Target, a DNA-binding SARP family transcriptional activator from Actinomycetes: MDHAPDRLRFAVLGPVRAWRAGTELDLGTRQQRAVLVALLLRRGCPVSADELIDGVWGEEPPRTALGAVRTYVSRLRHLLEPAKVDRRSRTVLVSIGDGYALRTGRDATDLDLFERLLGQARTARMAGDLDVACRAVQQALRLWRGEPMVDIPGPFAAGRRLAMSERGRSAMELRIELDLAAGRYDEAGAELFALVAEYPLRERLTELLMVALYSAGRQAEALAAYTRTRRVLDDRLGIDPGPRLRDLHRRILTADCETLMTTVDGMVR

Starting nanobody, numbered sequentially: EVQLVESGGGLVQTGDSLRLSCAASGSLYDDYSMAWFRQAPGKQRELVARVSSGGSTIYADFAKVRFTISRDTAKQTVYLQMSSLRPEDTAVYYCAVFQNFLSYWGQGTQVTVSS

Predicted complex (target, then binder):
């Protein structure tokens, strides 16, 4: 029974932290936290000791790696299992075969809540409720406290950090799509100028900038934004813009404005 | 939440210099960027300059020579030093913070450059 008073909560959208019933737990060293995230992000699936070793150290584990994993699991078990009368009813960090599983309730991580809020935003968008969709995306993004699993070593955390960071950028693009759908062209356009400069290879941001500028009556600037991105793509990667960005450019040149809203409304990464 | 307070705007003459400052407070983590934007009457808000947490800067073309952005991380404050001001620099200047895929904006400070 892991309901509100005894519920475990975890943060991975920034520094790795955990709470039981609102009281923060001391998770120990960076490697111990790496073992924790490898178990936590497998969503209750068993993880073998060898998989944990690979996740923390990759191809060059120390000779003491197995002993270290066993020590870290023992310490995590002590922190995460409550010191209750019935110790035979432990249900959080269990041994299964030659591995381990971390069992938590639904939405135990900020990542789980982030994904659920994005689902709520998509549902509200489909229902035409843009204010609800905007609030849900903003709530999702407010869960972020920095770089996911910052300072957590090993290839498992590194790979998951990259994937999680991409999910965050996609949610940011959705937030801006919703701002544009709600007619907030000036604010979105200003932010997009800065974002395109920071992420010049993300063509989706240039698409959104061009829609914002055109919708605000700034056609020449929309065309200039395309030209700048084409130049960067060529200079850095030796490629042309993709078909979506080229088609948007063509439609703006020919004043085919009826289709620009479909570029915003139907876009999900 | 993040809150931003701009100061330093006012009425100046062509050729003058002016320094804007903006203090950020609230839920700031280690990796955020700060920026100045401006909006002239009847025009869209546009980037003036941006400074990353690591100190890298980006300037709009009109600002590259005449304006300098800087930040004081300990005070969570960003500055915009504006030189050789022209009437076309007349605008409301906004401070912004970008953190964790969200943007936060100040209420703006008016800069007016007379002929």

All structures and binding effects here were predicted by computer, not measured.

## Mutant 1: I58L, N100R

The binder's I58 (CDR2) touched target A197, and its N100 (CDR3) hydrogen-bonded to the target backbone at W144 and G146. Introducing I58L and N100R left predicted affinity about unchanged, so the starting design remained the reference. L58 only grazed A197, and R100 kept contact without the hydrogen bonds. Binder Y29 gained a bond to W144's backbone, perhaps compensating.

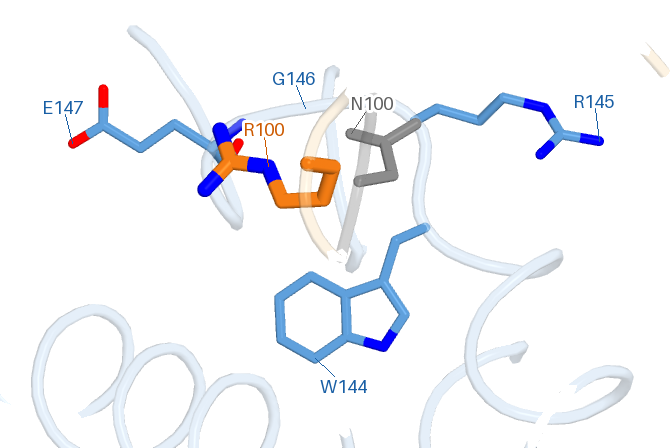
N100R near target W144, R145 and G146, with the old side chain gray, the new one orange and the target blue. In every panel, a dashed line is a polar contact in that particular model; the description keeps to bonds found in a majority of the models.

## Mutant 2: Y29N, I58E, N100G, S103T

Besides changing positions 58 and 100, this mutant replaced Y29 (CDR1), hydrogen-bonded to target R145, and S103 (CDR3), bonded to target E191. Following these replacements, predicted binding was essentially unaltered, and none was kept. T103 preserved the hydroxyl and its bond, while N29, E58 and G100 made little contact, suggesting that their predecessors were dispensable.

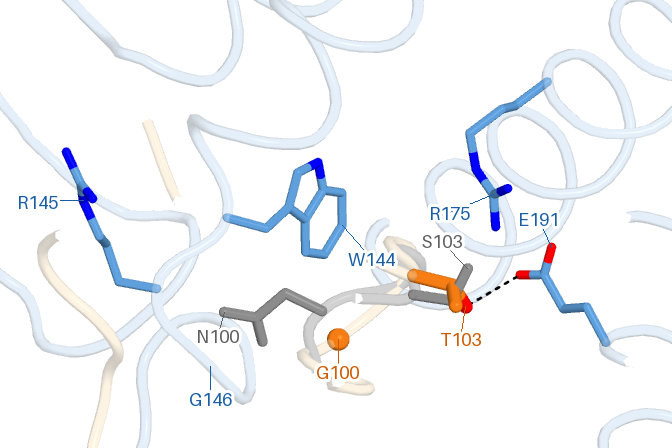
S103T and N100G with target W144, G146, R175 and E191.

## Mutant 3: Y29Q, L102D

Binder Y29 lay against target R145, and L102 (CDR3) against target L141, R142 and R175. Checked in silico, Y29Q with L102D looked like a major downgrade. No reliable pose emerged. Putting a carboxylate against L141 may have been costly despite the nearby arginines, though neither replacement was tested alone.

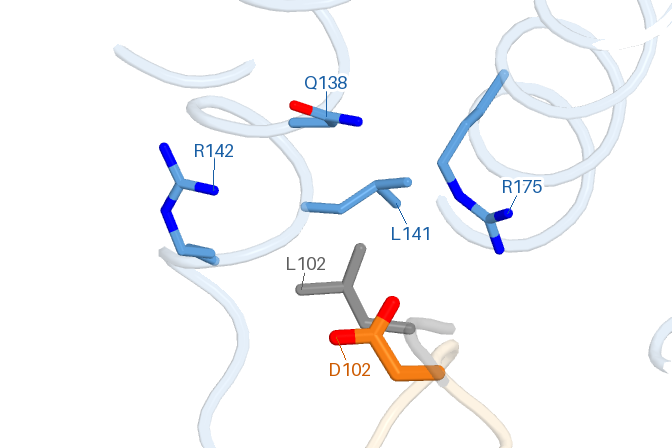
L102D beside target L141, R142 and R175.

## Mutant 4: F101W

The binder's F101 (CDR3) sat in a pocket of target L141, W144, G168, R169 and M172. Introducing F101W sharply decreased predicted affinity. W101 kept those neighbours and reached target S165, but binder E1 lost its salt bridge to target R142, and binder R50 its bond to target A194. The larger indole probably fitted poorly.

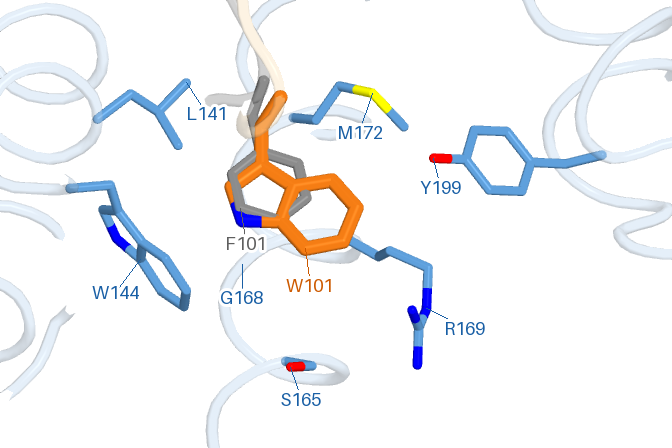
F101W among target L141, W144, S165, G168, R169 and M172.

## Mutant 5: F101W, L102F

Both original binder residues touched target L141. Following their enlargement, predicted binding was greatly reduced. The complex could not be modelled with confidence. F101W had been harmful alone, so the effect of L102F remained unclear.

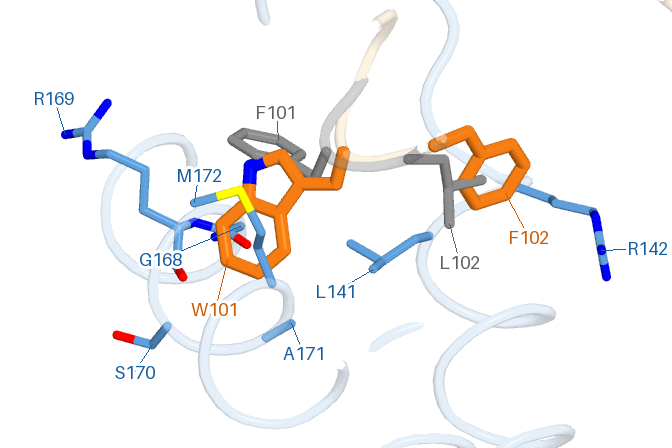
F101W and L102F laid onto the earlier design's pose, near target L141, R142, R169 and M172.

## Mutant 6: N100T, F101Y

Binder N100 bonded to the target backbone, next to F101 in its pocket. Checked computationally, N100T with F101Y looked like an upgrade and became the reference. T100 touched target W144 without hydrogen bonding. Y101 kept the pocket contacts and added a bond to the backbone of target S165. Its hydroxyl plausibly helped, although the replacements came together and other contacts changed, with binder Q39 bonding to target D186 and binder R50 letting go of target E198.

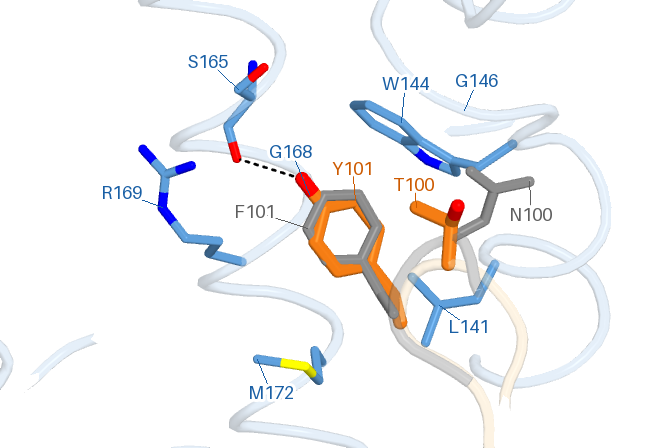
F101Y and N100T with target W144, G146, S165 and M172.

## Mutant 7: Y101H

Binder Y101 filled the pocket and bonded to target S165. Introducing Y101H decreased predicted affinity substantially. H101 had the same pocket neighbours but lacked that bond. Phenylalanine had managed without it, so histidine's smaller, more polar ring probably also suited the pocket less well.

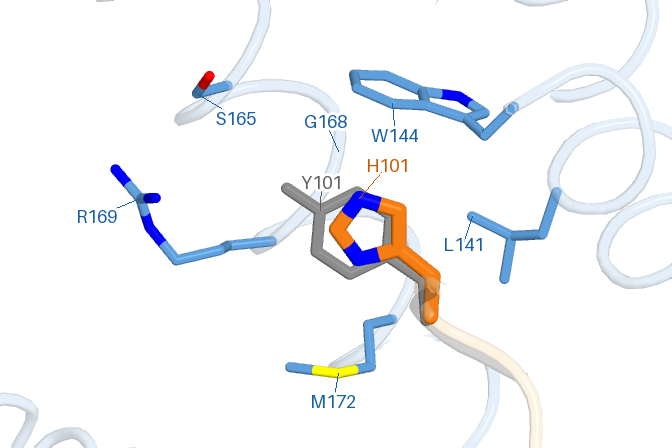
Y101H among target L141, W144, S165 and M172.

## Mutant 8: F98P, L102A

In the reference, F98 (CDR3) rested on target E191, and L102 on target Q138, L141 and R142. Following F98P and L102A, predicted binding was much reduced. There was no dependable pose. Both replacements removed hydrophobic surface, and proline may also have distorted the loop.

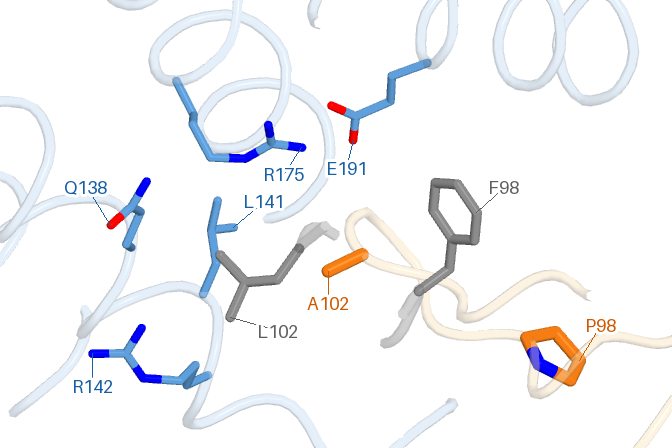
L102A and F98P with target Q138, L141, R142 and E191.

## Mutant 9: Y101L, S103H

Binder Y101 occupied the pocket, while S103 now hydrogen-bonded to target R175 and E191. Checked in silico, Y101L with S103H looked like a severe downgrade. The binder's placement was uncertain. Losing the flat ring, crowding the serine's site, or both could have been responsible.

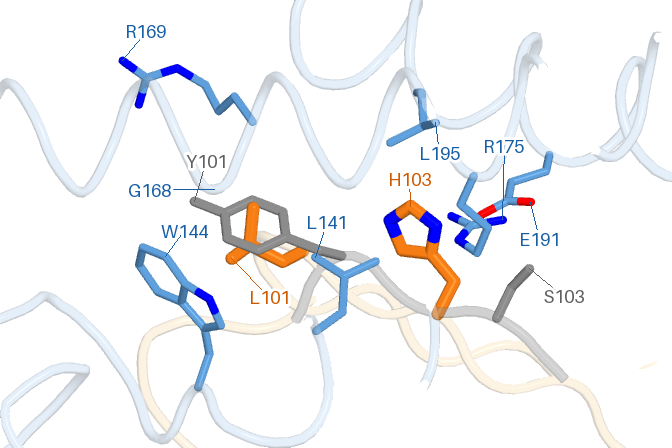
Y101L and S103H with target L141, W144, R175 and E191.

## Mutant 10: Y29N

The binder's Y29 touched and hydrogen-bonded to target R145. Introducing Y29N alone increased predicted affinity, making this the reference. N29 still touched R145 but bonded to the backbone of target W144, which its short amide may have suited. In mutant 2 it had made no such bond, so the benefit seemed to depend on context.

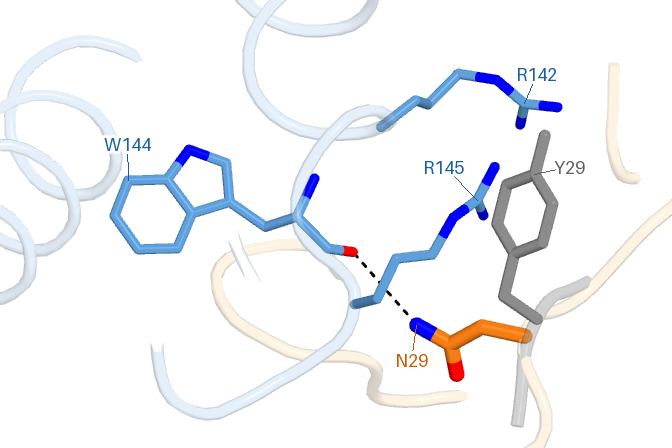
Y29N near target R142, W144 and R145.

## Mutant 11: R50F

Binder R50 (CDR2) no longer made steady contact with the target. Following R50F, predicted binding was heavily reduced. F50 reached target A194, but the binder lost the bonds from N29 to target W144 and from S103 to target R175. The ring may have gained too little in this setting to offset those losses.

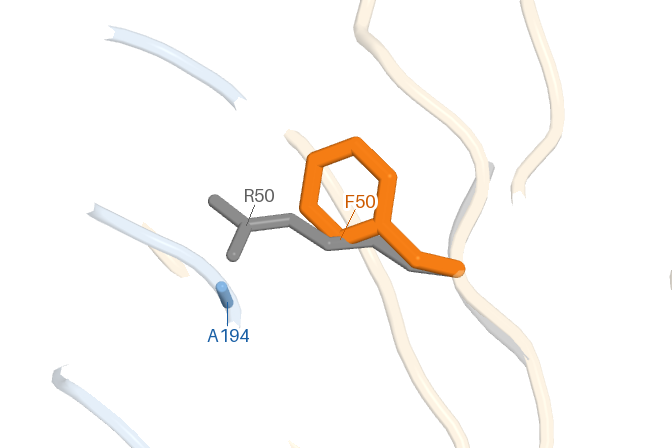
R50F near target A194, with the old binder laid onto the new pose.

## Mutant 12: Y101F, S103I

Binder Y101 bonded to target S165, and S103 to target R175 and E191. Checked computationally, removing both hydroxyls looked like a big downgrade. The pose shifted and those bonds disappeared, with F101 still in the pocket and I103 against target A194 and L195. Since F101 had served in the starting design, a branched hydrocarbon at the polar site of 103 was a reasonable suspect, though not isolated.

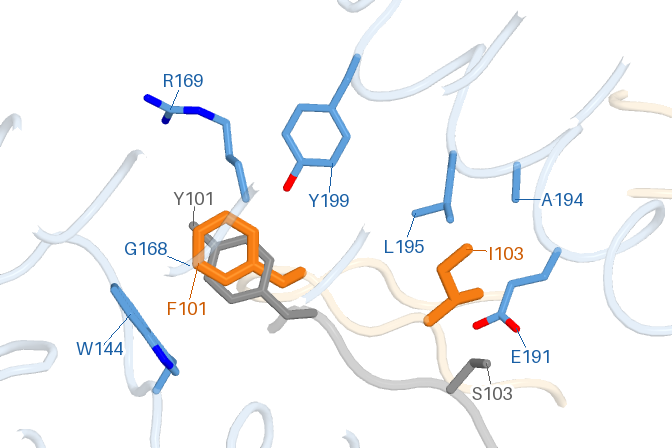
Y101F and S103I with target W144, R169, E191, A194 and L195.

## Mutant 13: R50F, I58E, T100N, L102M

Binder R50 and I58 lacked steady contacts, T100 touched target W144 and G146, and L102 touched target Q138, L141 and R142. Introducing all four replacements increased predicted affinity, giving a new reference. In a shifted pose, F50 covered target A194, A197 and E198, and E58 touched A197. N100 regained its backbone bonds, while flexible M102 lay against target Q138, L141 and R175. The shift may have given F50 a better seat than in mutant 11, but no single replacement could be credited.

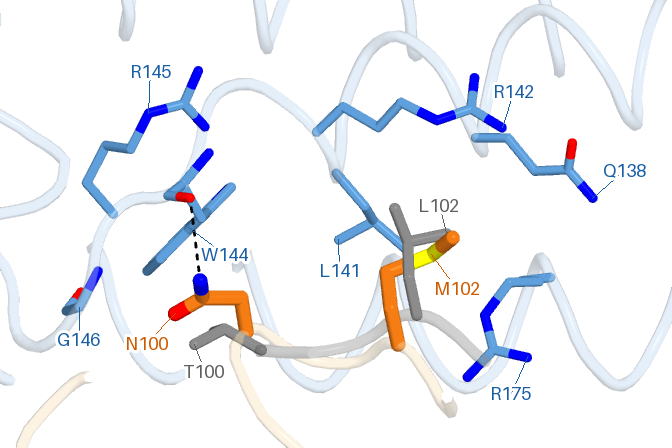
L102M and T100N with target Q138, L141, W144, G146 and R175.

## Mutant 14: N29D, Y101W

Binder N29 now touched target G146, and Y101 still bonded to target S165. Following N29D and Y101W, predicted binding was greatly reduced. D29 scarcely reached the target, and W101 stayed in the pocket without the S165 bond. As in mutant 4, the indole was probably a poor fit, though D29 may have contributed.

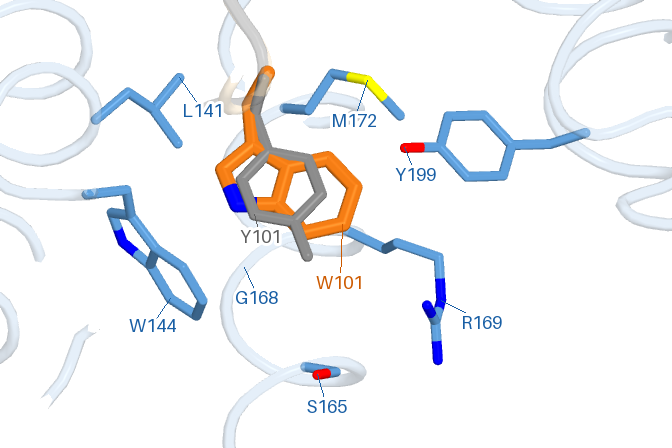
Y101W among target L141, W144, S165 and M172.

## What this target wants

Mutant 13 was the best overall, carrying Y29N, R50F, I58E, F101Y and L102M, with a confidently modelled interface and predicted binding far better than the start.

Final sequence: EVQLVESGGGLVQTGDSLRLSCAASGSLNDDYSMAWFRQAPGKQRELVAFVSSGGSTEYADFAKVRFTISRDTAKQTVYLQMSSLRPEDTAVYYCAVFQNYMSYWGQGTQVTVSS

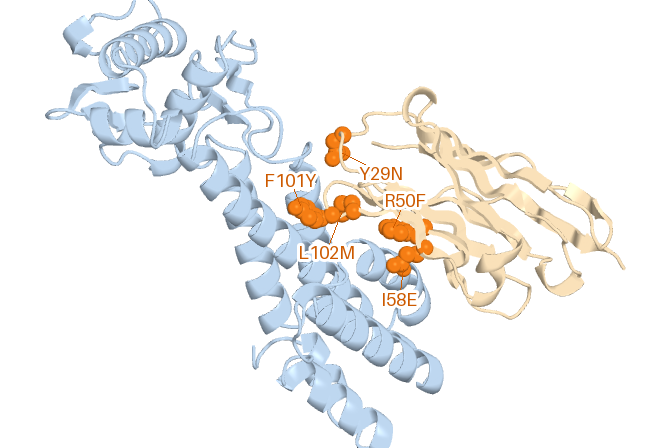
The final complex, with the target pale blue, the binder pale orange and side chains differing from the start as orange spheres.

The predictions favor an interface centred on CDR3. Binder position 101 wants a six-membered aromatic ring in the pocket by target W144 and M172, preferably tyrosine reaching the S165 backbone. They also favor leucine or methionine at 102 against target L141, and a small hydroxyl side chain at 103 for target E191. Position 100 is more tolerant, and asparagine at 29 can help. Binder F98, F50 and framework residues cover the target helix from A190 to E198, although F50 paid off only alongside other replacements.

The predictions argue against tryptophan or histidine at 101. Leucine there, proline at 98, aspartate, alanine or phenylalanine at 102, and histidine or isoleucine at 103 also fared badly, but were only tested in pairs.